# Side-chain substitutions in a minibinder for Cys-tRNA(Pro)/Cys-tRNA(Cys) deacylase

The binding site on Cys-tRNA(Pro)/Cys-tRNA(Cys) deacylase mixes hydrophobic side chains, acidic loops and exposed backbone. A binder has to cover the nonpolar surface without burying polar groups that lack partners. All structures and outcomes here are computed, with the binding labels drawn from scoring predicted interfaces rather than from measurement.

Target sequence: MGKKADKTNVMRILDQKKIEYNYYSYETKNLSGVQVATSLGEDLAKVFKTLVTVGKSKEHYVFMVPVEKELDLKKAAKAAGEKSLEMIPQKELLPLTGYVHGGCSPIGMKKQFETFIDSTAENCETIYFSGGRVGHQIQLTLSDLSKVIRIGLADITKDS

Starting sequence of the 90-residue helical binder: SYLIYAAPFFIDMPYNNPSEEEVKEVAEVLKENFKKLTKKQLEMALKNFERLLKYVKRKKKESDDKEAYEVAEKAIRELIEELRKLLEKQ

Modelled complex:
């Protein structure tokens, strides 16, 4: 897969730290049927999106939650130690993180922000999240992710 | 992981604004790969697309940009129909 597709900065960081990971991209006709079939059998609950918030302190906090779930801002504020949090405006994402919407990875942001992942990640053998470019996904263990970034576990999704 | 890619693709359609050709290509690739799945994998894929449909329908009600979510919803419903057909042949 993909010497012709440029590696993302996320992939370069993982390679530099010698972390094993799988990567997937839907923008290429080079996808192997085995990789796709294996991934189609995975529980969607293992796929996380990366959300960026700002607190009253003007500090920013990053939250990883299952893509099918919503971030609970009150729970997130409690986890971050903030009185309240709000989502940053979409237009602020690129200058703040270096990533566009749909390509925001917890790895390789322009600045280090305090980062949390929903506690359901503990139940996942591996997790999936953005590889730093739209259409790019990284699969690795939560343990390996914690070797790359400082990340805390917290209950941060809305009850449904 | 094309299902894994498919979730972000459909969720983010209002922001990425893919062409009709891109949506069709993604759907065609997914349908071809569904044919390679075991029964258990098809069952999980169906469950996942039903979760995704529920999410997209909710976001459509909340969004001022309904058109992108309508395109996503239509594509997801077609994929669910294909998965159901394949499961009935098992």
């Amino acid at each position: 897969m993909g010497k012709k597709a440029d590696k993302t900065n996320v992939m370069r960081i993982l390679d530099q730290k010698k972390i094993e990971y799988n990567y997937y991209s839907y923008e290429t006709k080079n996808l192997s049927g085995v990789q796709v079939a294996t991934s189609l059998g995975e529980d969607l609950a293992k796929v996380f999106k990366t959300l960026v918030t700002v607190g009253k302190s003007k500090e920013h906090y990053v939250f990883m939650v299952p893509v099918e779930k919503e971030l609970d801002l009150k729970k997130a504020a409690k986890a971050a130690g903030e009185k309240s949090l709000e989502m940053i405006p979409q237009k602020e994402l690129l200058p703040l993180t270096g990533y566009v919407h749909g390509g925001c990875s917890p790895i390789g942001m322009k600045k280090q922000f305090e980062t949390f992942i929903d506690s359901t990640a503990e139940n996942c053998e591996t997790i999936y999240f953005s590889g730093g470019r739209v259409g790019h996904q990284i699969q690795l263990t939560l343990s390996d992710l914690s070797k790359v970034i400082r990340i805390g576990l917290a209950d941060i999704t809305k009850d449904s | 992981s094309y299902l894994i890619y498919a979730a972000p693709f459909f969720i983010d359609m209002p922001y990425n604004n893919p062409s009709e050709e891109e949506v069709k290509e993604v759907a065609e690739v997914l349908k071809e790969n569904f044919k390679k799945l075991t029964k258990k994998q098809l069952e999980m894929a169906l469950k996942n697309f039903e979760r995704l449909l529920k999410y997209v329908k909710r976001k459509k009600k909340e969004s001022d940009d309904k058109e992108a979510y309508e395109v996503a919803e239509k594509a997801i419903r077609e994929l669910i129909e294909e998965l159901r057909k394949l499961l009935e042949k098992q």

Substitutions always refer to the binder, and each variant is compared with its parent, the best design up to that point.

## D12Y and L52F

D12, in helix 1, hydrogen-bonds to target H101, while L52, in helix 3, grazes target L44. The variant scores below the parent and has no reliable modelled placement. Tyrosine may disrupt the polar pairing, or either ring may crowd the interface.

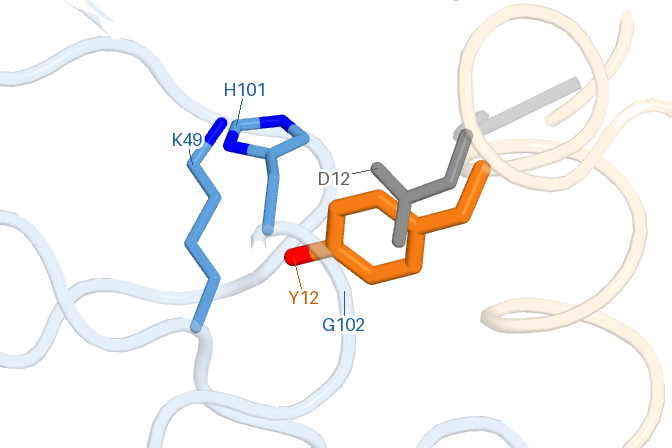
D12Y near target K49, H101 and G102, with the old side chain gray, the new one orange and target residues blue. Each close-up shows one of several predicted models, with close polar atoms joined by dashes; a bond that most other predictions lack is treated as absent in the text.

## F9W and N48K

F9, in helix 1, rests against target Y26. N48, in helix 3, hydrogen-bonds to the backbone of target E42 and L44. The predicted effect is negative, and the binding position becomes uncertain. Lysine probably cannot reproduce the bonding geometry of asparagine's short amide, though the larger tryptophan may also contribute.

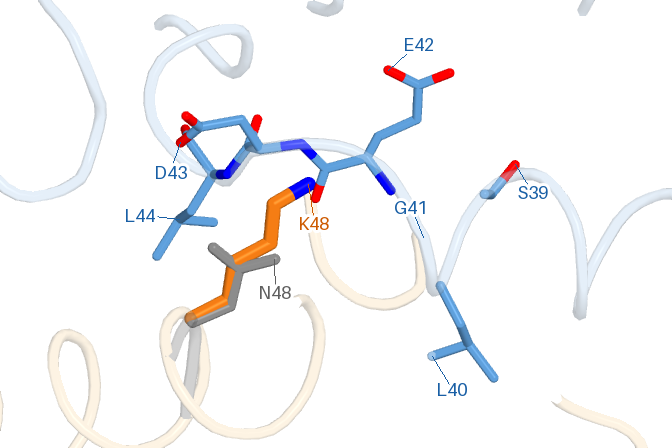
N48K, overlaid on the parent's pose, beside target residues S39 to L44.

## R51Q

R51, in helix 3, forms salt bridges with target D43 and E68. Glutamine here is predicted to destabilize the complex, leaving no dependable pose. This single substitution suggests that the acidic patch needs arginine's charge, its reach or both.

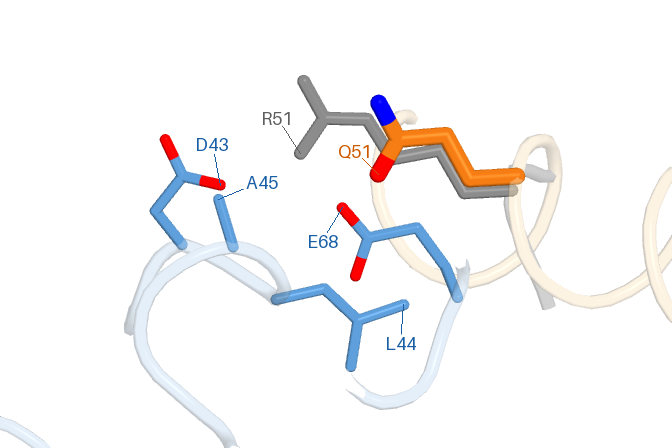
R51Q with target D43, L44, A45 and E68.

## L30R

L30, in helix 2, lightly contacts target L40. The result is a predicted loss, with the binder's placement unresolved. A charged group is likely a poor neighbor for the target leucine and may also disturb the binder's own packing.

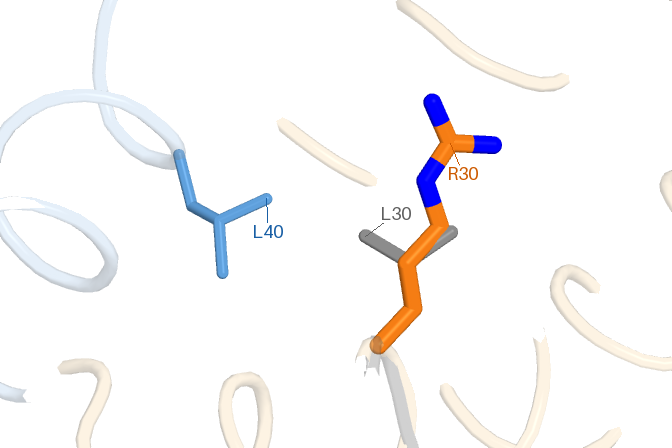
L30R, overlaid on the parent's pose, near target L40.

## M44S and N48R

M44, in helix 3, lies against target G41 and D43, a turn from the backbone-bonding N48. This pair scores below the parent and yields no trustworthy arrangement. Serine covers less surface, and arginine may be too long to bond as asparagine does, but their effects cannot be separated.

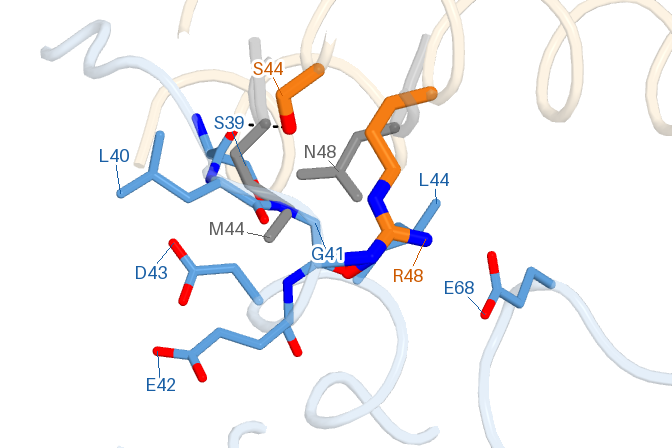
M44S and N48R with target residues S39 to L44 and E68.

## F34V and N48H

F34, in helix 2, covers target L40, and N48 again starts out bonded to the target backbone. The predicted effect is negative, with no settled binding mode. Valine may leave a gap. Every replacement of N48 so far accompanies a predicted loss, which suggests that its amide matters, although it never changes alone.

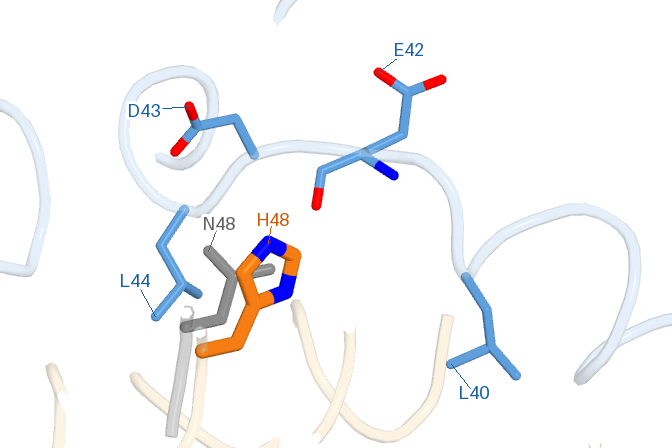
N48H with target L40, E42, D43 and L44.

## P8K and A45V

P8, in helix 1, brushes target Q137, and A45, in helix 3, just reaches target L40. Together the substitutions are predicted to destabilize the complex, and the model cannot place the binder with confidence. Added charge or crowding could be responsible, but the parent's faint contacts do not reveal the cause.

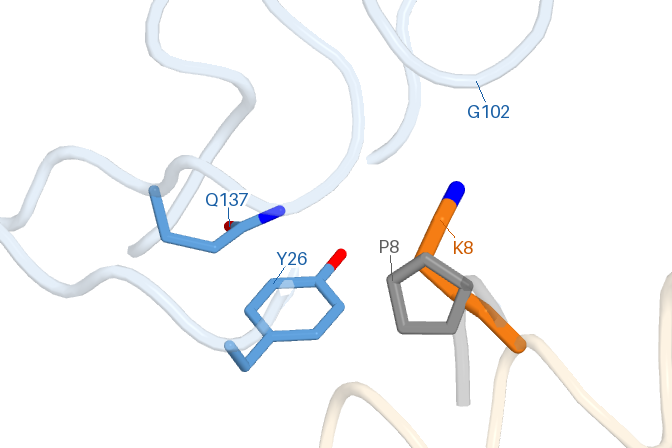
P8K with target Y26, G102 and Q137.

## K36R

K36, in helix 2, makes marginal contact with target G33. The variant scores about level with the parent and is not carried forward. Arginine sits more fully against that glycine, while binder residues S1, Y2 and L3 lose some packing. This position appears to accept either basic side chain.

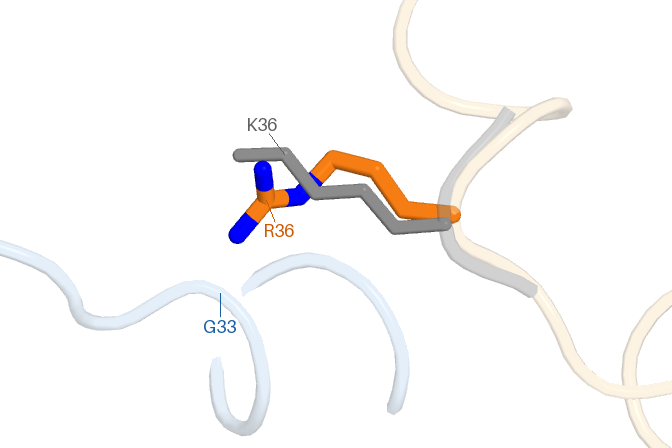
K36R beside target G33.

## I4A

I4, in helix 1, contacts target V47, Y128 and Q137. Alanine brings a large predicted gain, and this variant becomes the parent.

A4 still meets target V47 and Y128. Binder Y2 gains a backbone hydrogen bond to target S39, binder L3 reaches target L44, and binder L30 settles against target L40. Binder S1, F9 and N16 give up contacts. The branched isoleucine may have propped the helix away from a better seat, and alanine also favors helix formation. A residue can touch several neighbors and still be too large.

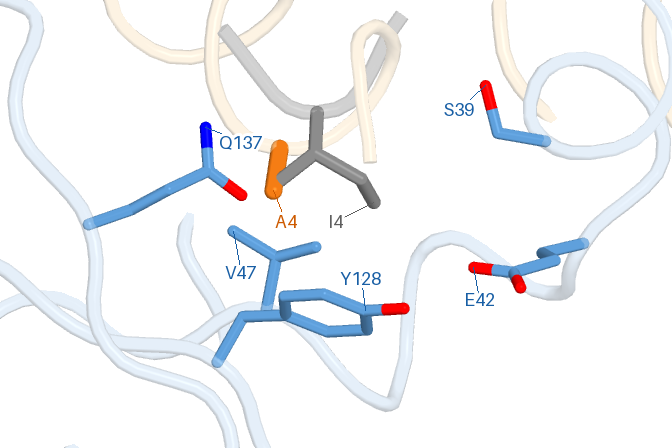
I4A with target S39, E42, V47, Y128 and Q137.

## V29F

V29, in helix 2, rests on target L31. Phenylalanine scores far below the parent. The ring contacts target Y26 instead, while binder Y2 loses its packing there and binder L30 and N33 leave target L40 and A37. Despite some new contacts elsewhere, the extra bulk seems to displace well-fitted neighbors.

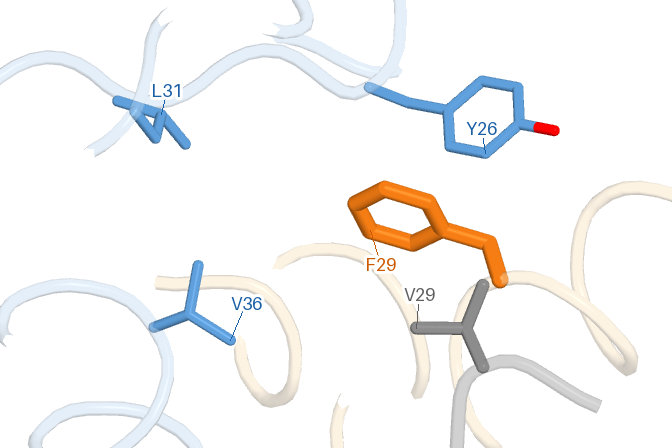
V29F with target Y26, L31 and V36.

## Y2L and P14E

In helix 1, Y2 lies against target Y26 and V36 and forms backbone hydrogen bonds to target Y26 and S39. P14 has no persistent partner on the target. The predicted effect is strongly negative.

L2 keeps those interactions and adds target L40, and E14 skims target Q90. Binder D12 gains a salt bridge to target K49, but binder A4 loses target Y128, and binder N33 and K36 lose target A37. Removing proline could reshape helix 1, although these mixed changes do not clearly explain the size of the predicted loss.

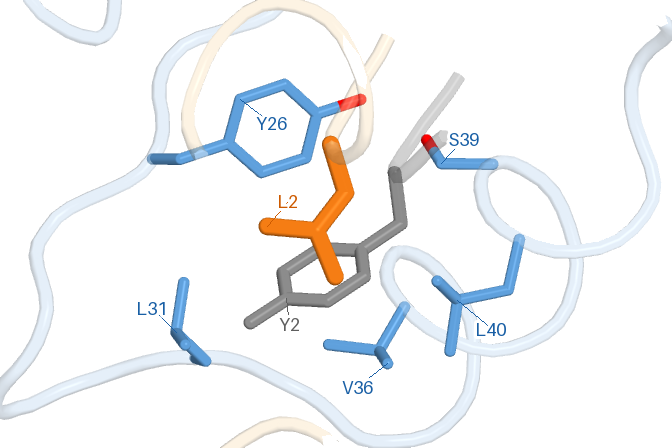
Y2L with target Y26, L31, V36, S39 and L40.

## P14E and E62K

P14 makes no lasting target contact, while E62, in helix 3, sits near the similarly charged target E70. The variant scores below the parent. K62 forms a salt bridge with target E70 but approaches target K158, exchanging one possible repulsion for another. E14 finds no partner, and binder N33 again loses target A37. P14E is common to both recent predicted losses, which makes it a suspect without isolating it.

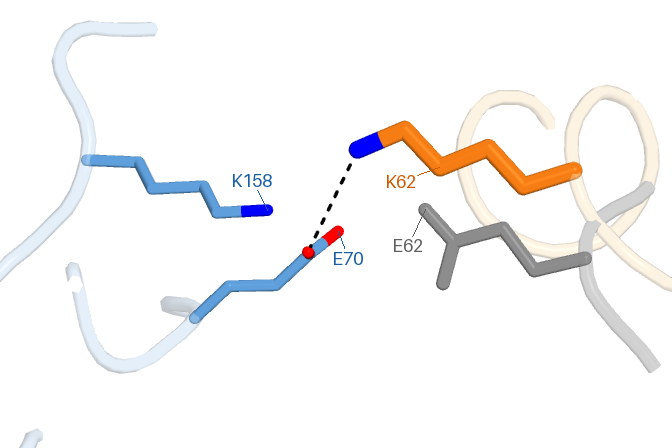
E62K with target E70 and K158.

## L30N

In this parent, L30 sits firmly against target L40. Asparagine causes a large predicted loss. N30 makes no sustained target contact, and binder L3, A4 and N33 also lose packing. Together with L30R, this suggests that a hydrophobic side chain here supports the surrounding interface.

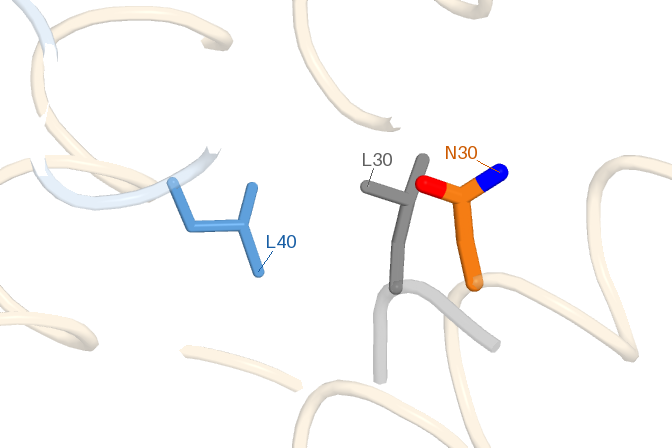
L30N near target L40.

## M44Q

M44 lies along target G41 and D43. The predicted effect of glutamine is neutral, so the parent stays. Q44 preserves both contacts and adds target E42. A flexible side chain of similar length seems sufficient beside this polar stretch.

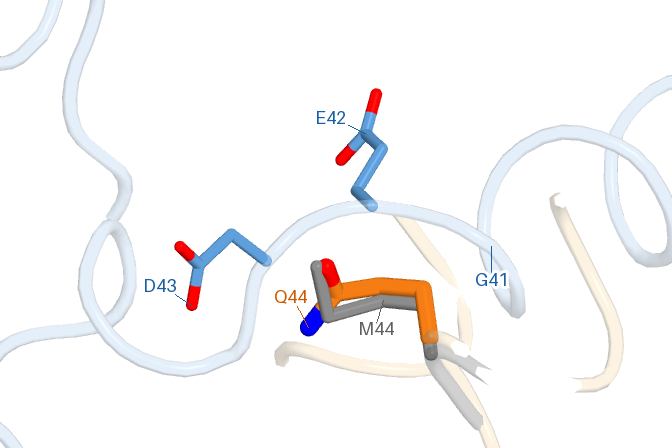
M44Q with target G41, E42 and D43.

## Y2L and P8Y

Y2 contacts target Y26, V36 and S39, while P8 now only grazes target V67. The pair is predicted to stabilize the complex greatly, and both substitutions pass into the new parent.

Y8 fits against target V47 and V67 and hydrogen-bonds to the backbone of target F48. L2 keeps the backbone bond to target S39 but trades target Y26 and V36 for L40. Binder Y5 gains target L31, and binder N48 adds a bond to the backbone of target L40, though a few contacts elsewhere lapse. Tyrosine plausibly suits position 8 because its ring covers nonpolar surface while its hydroxyl reaches a polar partner. Neither substitution is tested alone, so the credit belongs to the pair.

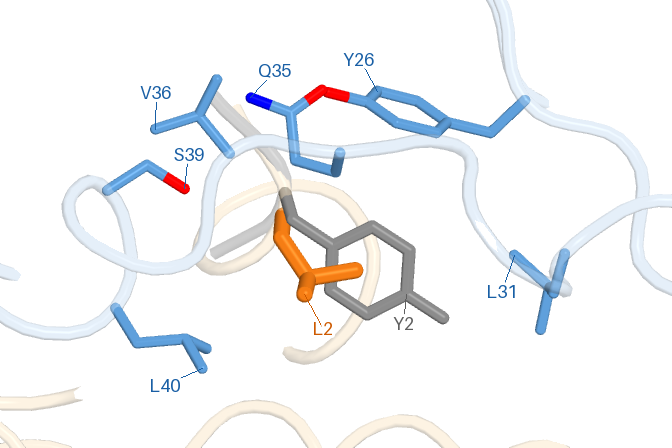
Y2L with target Y26, L31, Q35, V36, S39 and L40.

## L2T and F9T

L2 contacts target L40 and bonds through its backbone to target S39. F9 no longer has a regular target partner. The variant scores far below the parent.

T2 touches target V36 and L40 but lacks the backbone bond, and T9 remains out of contact. Binder Y5 and N48 lose their recently gained interactions. Threonine is branched close to the backbone and is a poor helix former, so either substitution could unsettle helix 1.

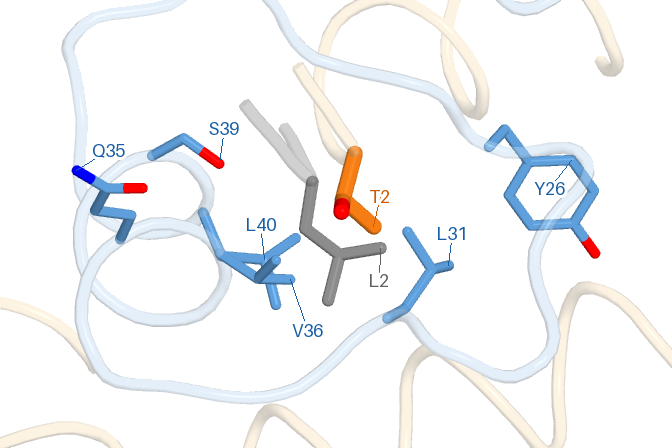
L2T with target Y26, L31, Q35, V36, S39 and L40.

## Y8L and Y15Q

Y8 engages target V47, V67 and the F48 backbone, while Y15, further along helix 1, lies against target Q90 and H101. Replacing both gives a large predicted loss. Q15 retains its neighbors, but L8 keeps only target V67. Leucine's shorter reach and missing hydroxyl offer a likely explanation, though losing the ring at position 15 may matter too.

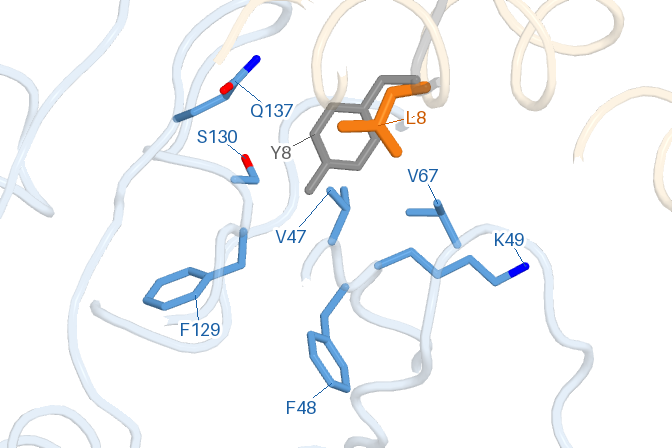
Y8L with target V47, F48, K49, V67 and Q137.

## Y8E and M44Q

Y8 spans target V47 and V67 and bonds to the F48 backbone, while M44 rests on target G41. The predicted effect is negative. Q44 keeps target G41 and adds D43, whereas E8 merely brushes target Q137. Because M44Q alone was neutral in the previous parent, Y8E is the likelier cause: a carboxylate is ill-suited to covering valines and cannot donate a hydrogen bond.

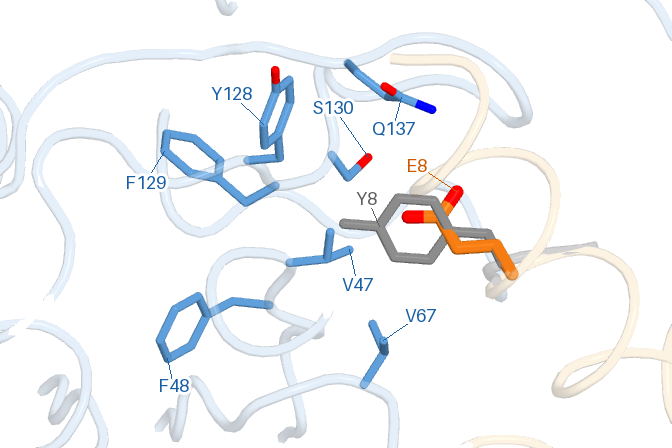
Y8E with target V47, F48, V67, Y128 and Q137.

## What this target wants from a binder

The best design overall carries Y2L, I4A and P8Y. It scores far above the start and has a confidently predicted interface.

Final sequence: SLLAYAAYFFIDMPYNNPSEEEVKEVAEVLKENFKKLTKKQLEMALKNFERLLKYVKRKKKESDDKEAYEVAEKAIRELIEELRKLLEKQ

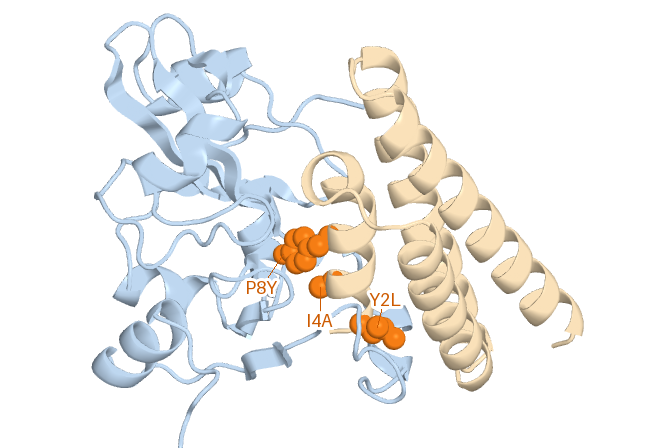
The final complex, with the target pale blue, the binder pale orange and side chains that differ from the start as orange spheres.

On helix 1, the predictions favor a small alanine at position 4, beside target V47. They also favor tyrosine at position 8, covering target V47 and V67 and bonding to the F48 backbone, in combination with leucine at position 2 against target L40. On helix 2, they favor a compact valine at position 29 and a hydrophobic leucine at position 30.

On helix 3, the predictions support keeping R51 for the acidic patch around target D43 and E68. With less direct evidence, they support N48 for the target backbone from L40 to L44 and, on helix 1, D12 for target H101. Position 36 tolerates arginine and position 44 glutamine, without predicted gain.

The changes to avoid are bulk at positions 4 and 29, polar or charged groups at position 30, and removal of the charge at position 51. Paired substitutions also caution against replacing Y8 or P14 and against adding threonines to helix 1. Throughout, the predictions favor side chains that fit their own site while leaving neighboring contacts well seated.